Nanobody design against a Spirochaetaceae ribonuclease P protein

The target is the ribonuclease P protein component from Spirochaetaceae, possibly a single domain of it: MKENLTKNERLGKKSDLNRIFANGNTSKCYGAKILFLKSSLTYSRFAITIVRKFGNAVERNYTKRIFREFFRKQKFSIKESYDIVFVVYPGDFSYQNRLEQFNLLIKRANLVKSH

The starting nanobody (VHH), numbered sequentially like the target, is: QVQLQESGGGLVQAGGSLRLSCAASGTLSSIYIAGWYRQAPGKEREFVATIIDADLILYADSVKGRFTISRDNAKNTVYLQMNSLKPEDTAVYYCAVDDPDVPESTAIFDYWGQGTQVTVSS

Predicted starting complex, target first:
Amino acid sequence: MKENLTKNERLGKKSDLNRIFANGNTSKCYGAKILFLKSSLTYSRFAITIVRKFGNAVERNYTKRIFREFFRKQKFSIKESYDIVFVVYPGDFSYQNRLEQFNLLIKRANLVKSH
Amino acid sequence: QVQLQESGGGLVQAGGSLRLSCAASGTLSSIYIAGWYRQAPGKEREFVATIIDADLILYADSVKGRFTISRDNAKNTVYLQMNSLKPEDTAVYYCAVDDPDVPESTAIFDYWGQGTQVTVSS
Repeated sequence: MKENLTKNERLGKKSDLNRIFANGNTSKCYGAKILFLKSSLTYSRFAITIVRKFGNAVERNYTKRIFREFFRKQKFSIKESYDIVFVVYPGDFSYQNRLEQFNLLIKRANLVKSH
Repeated sequence: QVQLQESGGGLVQAGGSLRLSCAASGTLSSIYIAGWYRQAPGKEREFVATIIDADLILYADSVKGRFTISRDNAKNTVYLQMNSLKPEDTAVYYCAVDDPDVPESTAIFDYWGQGTQVTVSS
């Protein structure tokens, strides 16, 4: 697919985030947290939450971009029908560190497809 | 370790207001994510509000517009301003905070307070 992520695959509404923070399952590693909840949709959606004190706007936008890219490149390996939120903590983390955080959290959340 | 101490609960008439405080002490350097939950007798603990940072604050539908969560990082304290209280708001209110230095967890929050009773009379 040439498109990175469709509008439908992004969680943007506060009501959706509210439901996930209220009822979601979670897992944490050093530097990041995942919240996730089964949904009634046939596809998965995701959002990235960055702590506002975390860096400047350029650094925050870069962090959002790489997490979106991690999800886009792996979405066929990730289970469908989940709403997924990454909470990204501040720290001196490289691109590779962030990729490791993403992969670890997806695995701990049991969101990797079994086939 | 981190300890949470809630205060500000009590008995109030319907339509009244209360302000709950939750002071964090111990090794917590900053509050990132904090929340308020409540549990009425015979019911499951339910979500009330979560503050992630100044720009992302979430409320349960049952309290939206009446309750305001805030925090004071200088005091390591989280607040819940409760206005227009209803008998349905009667519950034990618990605060909870996330600690980014806890390396592994399956819980949304790492530390929980002991709770403070809020009773709203009709």

All structures and binding effects here are computed rather than measured, so they may be mistaken.

The first mutant, Pro100→Tyr + Ser105→Trp, is computed to be strongly unfavorable relative to the starting nanobody. Both positions are in CDR3, where Pro100 rests against the target's Tyr89, and Ser105 lies against its Lys28 with a backbone-to-backbone hydrogen bond. The model cannot place the mutant reliably. Two large rings may crowd the loop, and losing proline may loosen it.

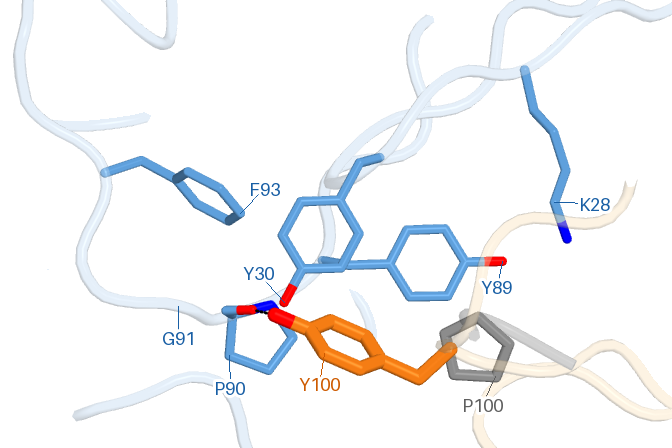
Pro100→Tyr near target Lys28, Tyr30, Tyr89 and Pro90, with the old side chain gray, the new one orange and target residues blue. Here and below, any dashes link polar atoms that lie close in one sampled model; some don't hold up in repeat predictions, and the text doesn't count them.

Asp53→Glu + Ser105→Tyr ranks worse than the start. Asp53, in CDR2, sits against the target's Arg52 and hydrogen-bonds to its backbone. Glutamate keeps the charge but may be too long for that bond, while tyrosine adds bulk at 105. With no dependable pose, these remain guesses.

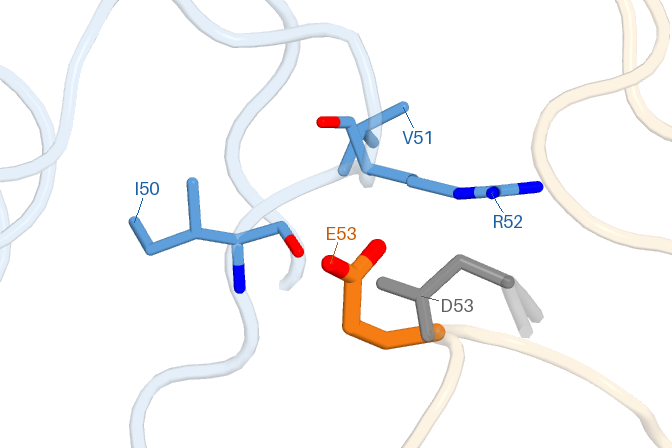
Asp53→Glu beside target Ile50, Val51 and Arg52.

Tyr32→Val + Ser105→Tyr is predicted to bind worse than the start. In CDR1, Tyr32 spans the target's Val51, Tyr89 and Pro90, whereas valine reaches only Val51. Tyr105 loses the backbone bond to target Lys28 and merely grazes that strand. Either loss could be responsible.

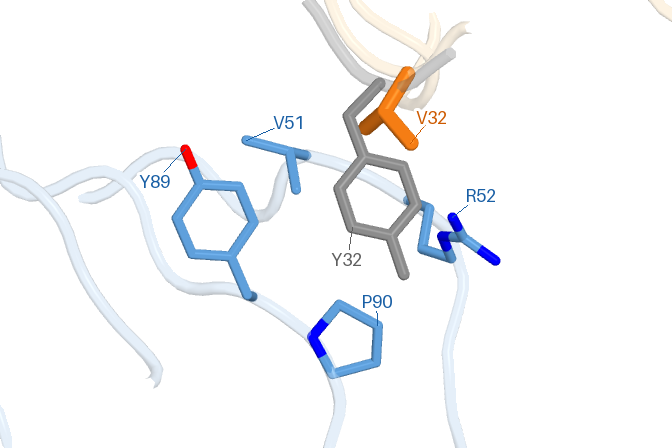
Tyr32→Val among target Val51, Tyr89 and Pro90.

Glu104→Thr ranks level with the start. This CDR3 glutamate forms a salt bridge with Arg108 on a target helix, and the short, neutral threonine hardly reaches it. The bridge apparently contributes little, as is common for ion pairs exposed to water.

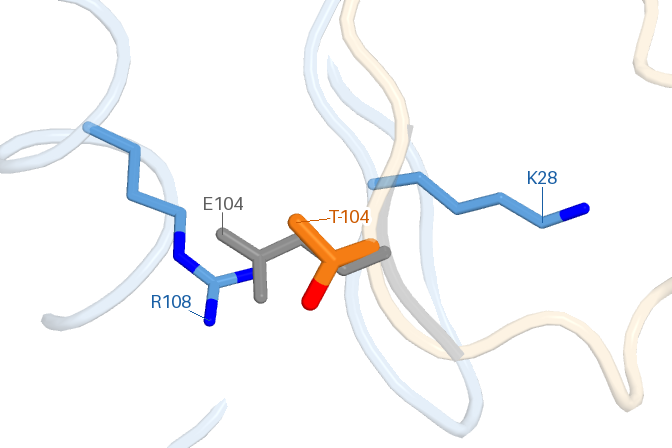
Glu104→Thr with target Lys28 and Arg108.

Leu58→Val + Glu104→Trp leaves predicted binding about unchanged. Leu58, in CDR2, covers Leu17, Asn18 and Phe21 on a target helix, and valine keeps the last two. Trp104 lies against the target's Arg108 without a salt bridge. Both changes may be tolerated, or one may offset the other.

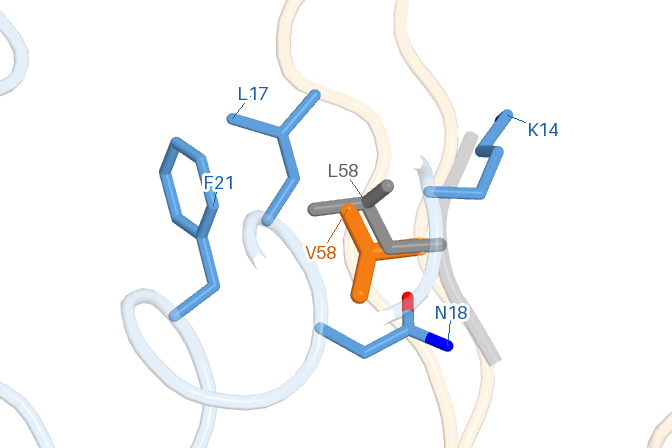
Leu58→Val facing target Lys14, Leu17, Asn18 and Phe21.

Glu104→Asp is also computed to be neutral. Aspartate keeps the salt bridge to target Arg108, and its backbone pairs with that of target Lys28. Since keeping the charge fares no differently from removing it, position 104 looks permissive.

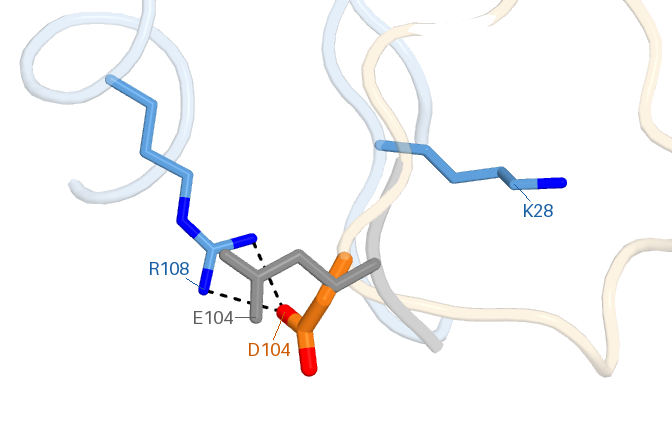
Glu104→Asp with target Lys28 and Arg108.

Pro100→Leu + Thr106→Leu is less likely to bind than the start, by the model. Thr106, in CDR3, only brushes the target's Thr26, while Pro100 contacts its Tyr89. As with the earlier replacement of this proline, no reliable pose emerges. Its ring may shape the loop, though both mutants carry a second change.

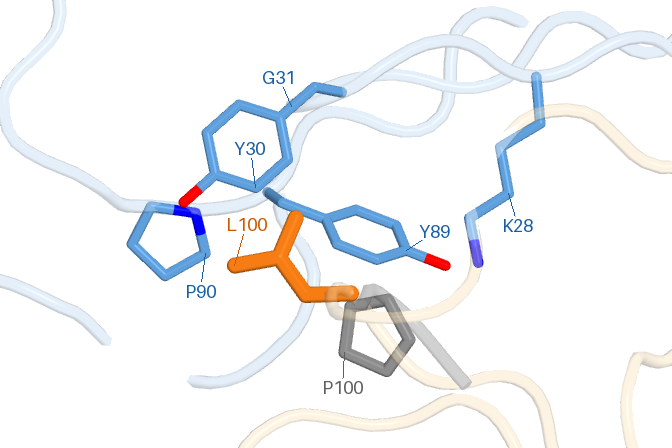
Pro100→Leu near target Lys28, Tyr30, Tyr89 and Pro90.

Ser30→Trp + Ile108→Phe is predicted to stabilize the complex and becomes the best design so far. In CDR1, Ser30 has no steady partner, but tryptophan reaches the target's Lys53. In CDR3, Ile108 offers only a backbone hydrogen bond to target Lys33. Phenylalanine keeps it and settles among the target's Phe21, Gly24, Asn25, Thr26 and Leu35, a partly hydrophobic patch suited to a flat ring. The nanobody's Phe47 and Thr50 also gain contact with Phe21, and its Tyr37 hydrogen-bonds to that residue's backbone.

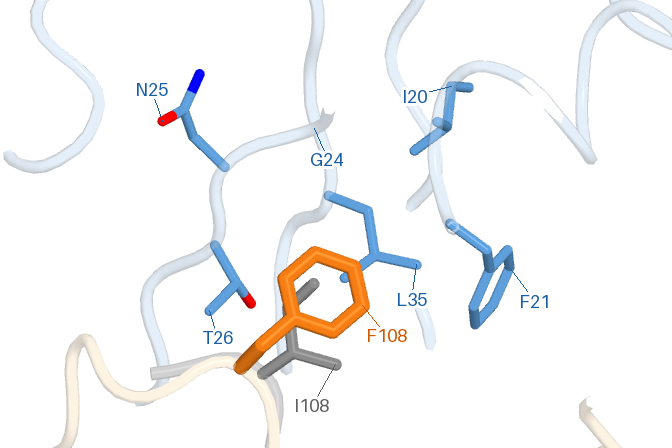
Ile108→Phe among target Phe21, Gly24, Asn25, Thr26 and Leu35.

Phe108→Ile, a reversion that leaves Trp30 in place, ranks worse than the best design so far. The backbone bond to target Lys33 survives, but the side-chain packing disappears, and the nanobody's Phe47 and Thr50 lose target Phe21. This isolates a contribution from Phe108, whose ring probably helps seat its neighbors as well.

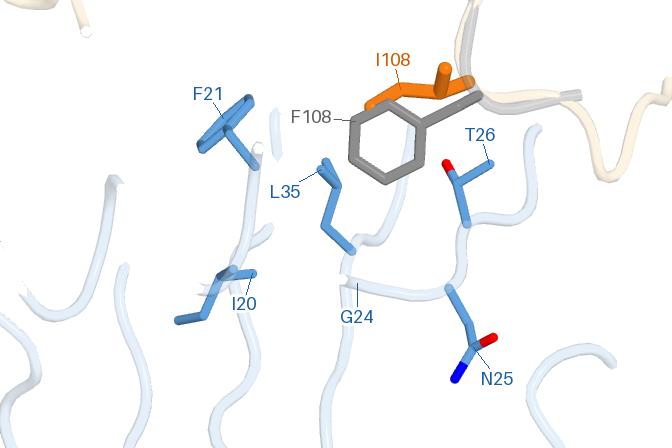
Phe108→Ile among target Phe21, Gly24, Asn25, Thr26 and Leu35.

Asp55→Glu + Leu58→Lys is predicted to destabilize the complex severely. In CDR2, Asp55 has a salt bridge to the target's Arg52 that glutamate does not reproduce. Leu58, here against target Lys14, Leu17 and Phe21, becomes a lysine that contacts and hydrogen-bonds to Asn18 instead. The nanobody's Tyr37 and Phe47 also lose Phe21. A positive charge probably suits this hydrophobic spot on a basic protein poorly, although the lost salt bridge may share the blame.

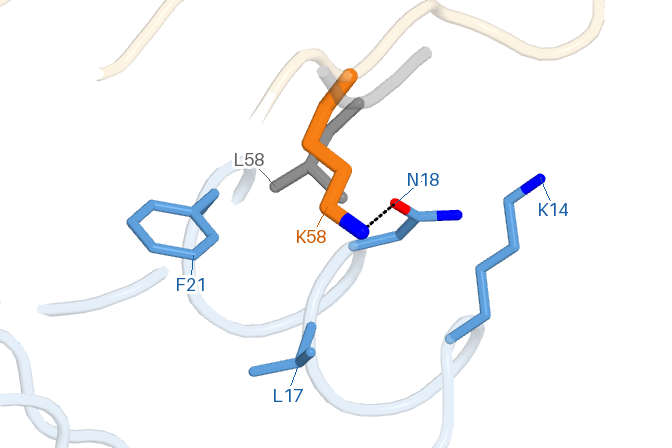
Leu58→Lys facing target Lys14, Leu17, Asn18 and Phe21.

Ile52→Ala + Glu104→Ser is computed to be unfavorable. Ile52, in CDR2, packs against the target's Phe21 and Thr49, and alanine is too short for either. Ser104 gives up the salt bridge to target Arg108. Because threonine shed that bridge without apparent cost, the missing isoleucine is the likelier cause.

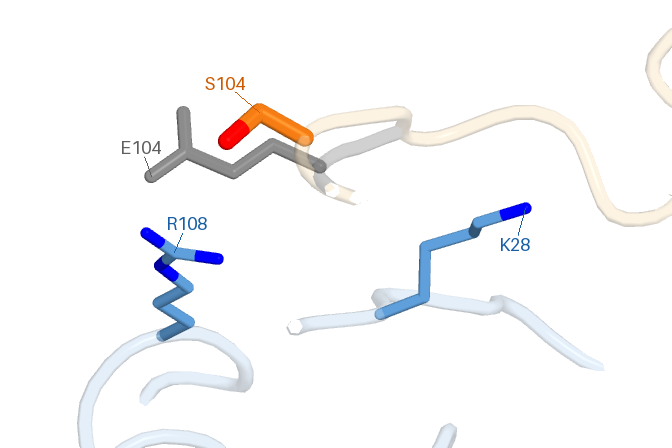
Glu104→Ser with target Lys28 and Arg108.

Tyr32→Ile + Ile57→Thr ranks about the same as the best design so far. Ile32 keeps the target's Val51 and trades Tyr89 and Pro90 for Lys53. Position 57, in CDR2, goes from skimming target Lys14 to making a backbone hydrogen bond with it. Gains and losses may cancel, but the tyrosine seems replaceable.

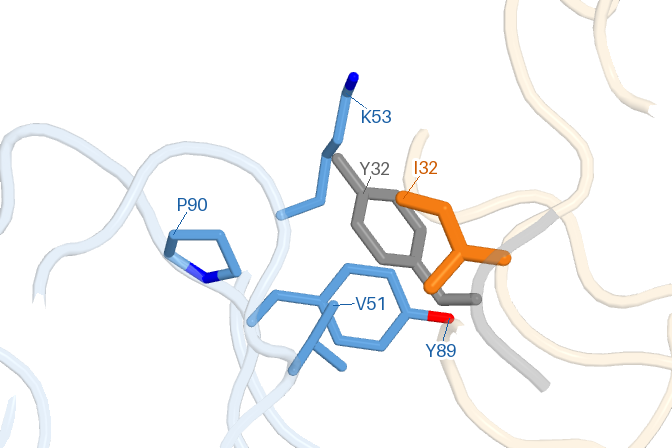
Tyr32→Ile with target Val51, Lys53, Tyr89 and Pro90.

Tyr32→Ala is predicted to bind better and is carried forward. Alanine touches only the target's Tyr89, but the nanobody's Trp30 now lies on Val51 and Pro90, which the tyrosine had covered. The gain comes even though nanobody Asp53 loses its hydrogen bond to the backbone of target Arg52. A very small residue probably makes room for the tryptophan. The earlier isoleucine is bulkier, and the valine mutant had no Trp30 to accommodate.

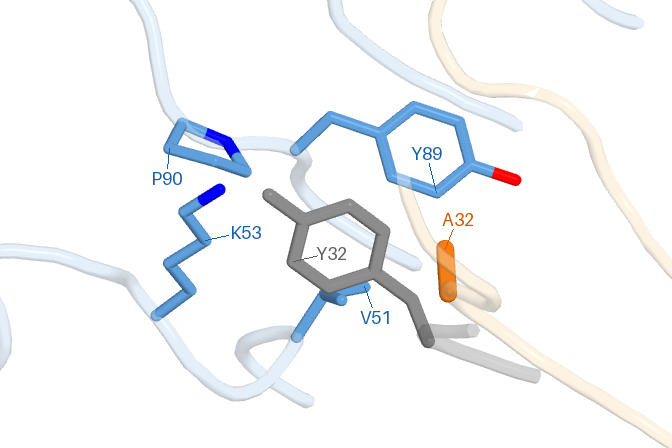
Tyr32→Ala with target Val51, Lys53, Tyr89 and Pro90.

Asp98→Gln + Phe108→Leu ranks far worse than the best design so far. Asp98, in CDR3, forms a salt bridge with the target's Lys33 and a hydrogen bond with its Tyr89. Neutral glutamine cannot form that ion pair, and leucine lacks the ring that covers target Phe21 and Leu35. The model finds no convincing pose, so the cost cannot be divided between them.

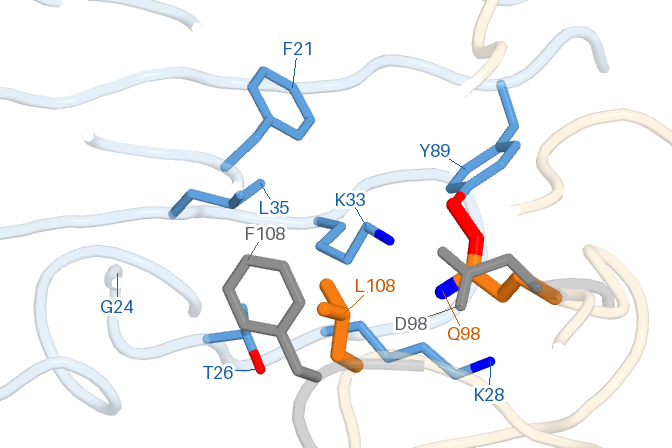
Asp98→Gln + Phe108→Leu with target Phe21, Lys28, Lys33, Leu35 and Tyr89.

Ser105→Trp + Phe108→Leu is much less likely to bind, by the model. Both positions keep their backbone hydrogen bonds, 105 to target Lys28 and 108 to target Lys33. Leu108, however, loses the packing against the target's Phe21, Gly24, Thr26 and Leu35, and nanobody Phe47 slips off Phe21. This echoes the isoleucine reversion, and the bulk of Trp105 may add to the cost.

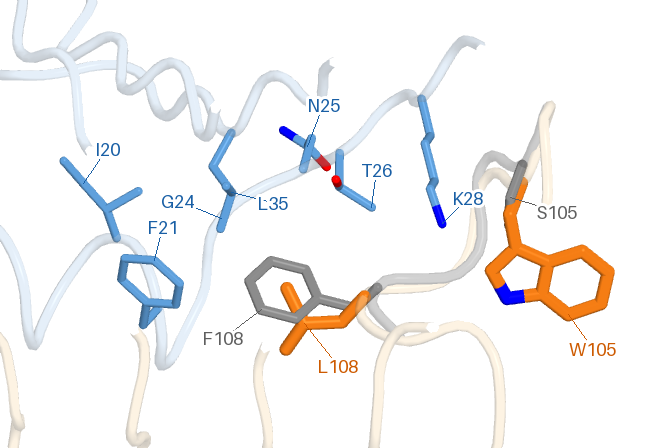
Ser105→Trp + Phe108→Leu with target Phe21, Gly24, Thr26, Lys28 and Leu35.

Val102→Arg makes no clear difference to predicted binding. Either side chain at this CDR3 position scarcely meets the target's Lys28. Nearby, nanobody Asp98 gains a salt bridge to Lys28 while Glu104 loses its own to target Arg108. The loop seems able to absorb a positive charge at this peripheral site.

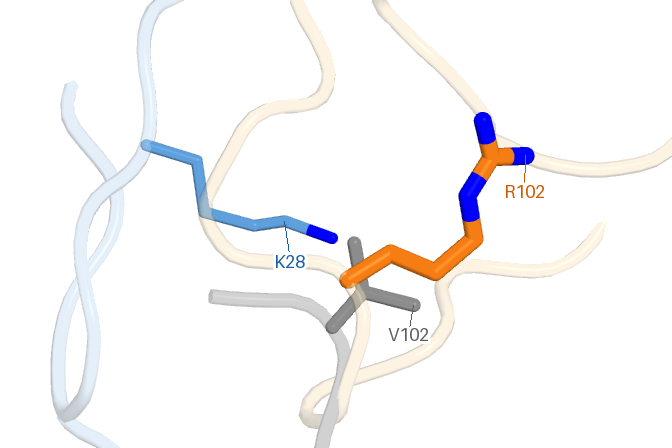
Val102→Arg beside target Lys28.

Ile33→Met + Pro103→Val is computed to be favorable, and both changes are kept. In CDR1, Ile33 contacts the target's Val87 and Tyr89, whereas the longer, flexible methionine extends to its Phe21 and Lys33. In CDR3, Pro103 has a backbone hydrogen bond with target Tyr30, and valine packs against that residue instead. Better hydrophobic fit is a plausible reason, but neither change is tested alone.

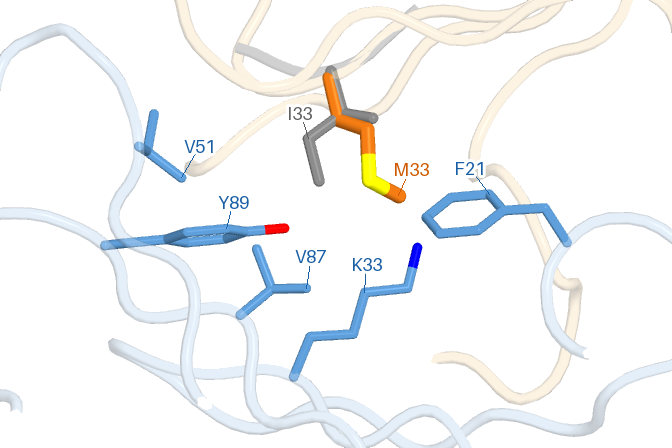
Ile33→Met among target Phe21, Lys33, Val87 and Tyr89.

Thr106→Asn + Phe108→Ile is predicted to bind worse than the best design so far. Asparagine, like threonine, stays at the fringe near target Thr26. Ile108 does reach the target's Phe21 and Leu35 here and keeps its backbone bond, but it leaves Gly24, Asn25 and Thr26 uncovered, and nanobody Phe47 again loses Phe21. The missing ring is the more likely cause.

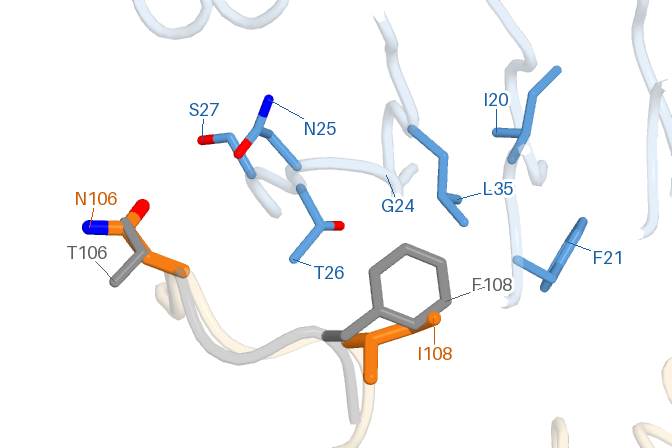
Phe108→Ile + Thr106→Asn with target Phe21, Gly24, Asn25, Thr26, Ser27 and Leu35.

The best design overall carries Ser30→Trp + Tyr32→Ala + Ile33→Met + Pro103→Val + Ile108→Phe. It ranks far better than the start, and its interface is modelled with confidence.

Its sequence is: QVQLQESGGGLVQAGGSLRLSCAASGTLSWIAMAGWYRQAPGKEREFVATIIDADLILYADSVKGRFTISRDNAKNTVYLQMNSLKPEDTAVYYCAVDDPDVVESTAFFDYWGQGTQVTVSS

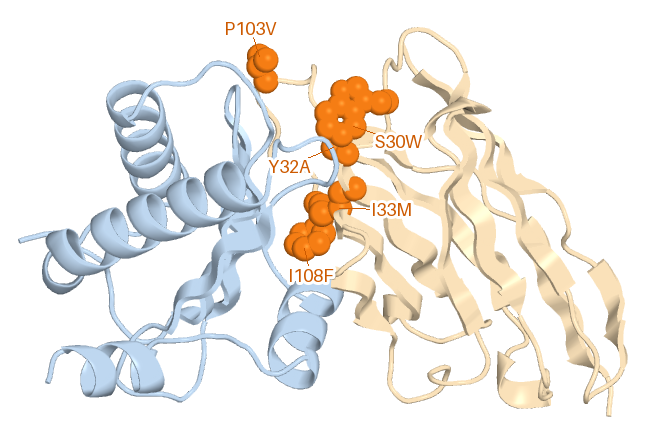
The final complex, with the target pale blue, the nanobody pale orange and side chains that differ from the start as orange spheres.

Above all, the predictions favor enclosing the target's Phe21. The best-supported choice is phenylalanine at nanobody position 108, which also covers the target from Gly24 to Thr26 and at Leu35. The nanobody's Met33, Phe47, Thr50, Ile52, Leu58 and Phe109 complete this largely hydrophobic cluster, and Tyr37 adds a hydrogen bond. On the target's Val51 and Pro90, the model prefers Trp30 paired with a small Ala32.

In CDR3, the favored design keeps the acidic Asp98 and Asp110 opposite target Lys33 and Lys28, Pro100 against target Tyr89, Val103 against target Tyr30, and a small Ser105 whose backbone pairs with Lys28. Nanobody positions 102 and 104 appear tolerant of different side chains.

The predictions argue most clearly against an aliphatic residue at nanobody position 108. They also discourage large aromatics at 105, lysine at 58, alanine at 52, lengthening Asp53 or Asp55, and replacing Asp98 or Pro100, although each of these warnings rests on mutants that carry a second change.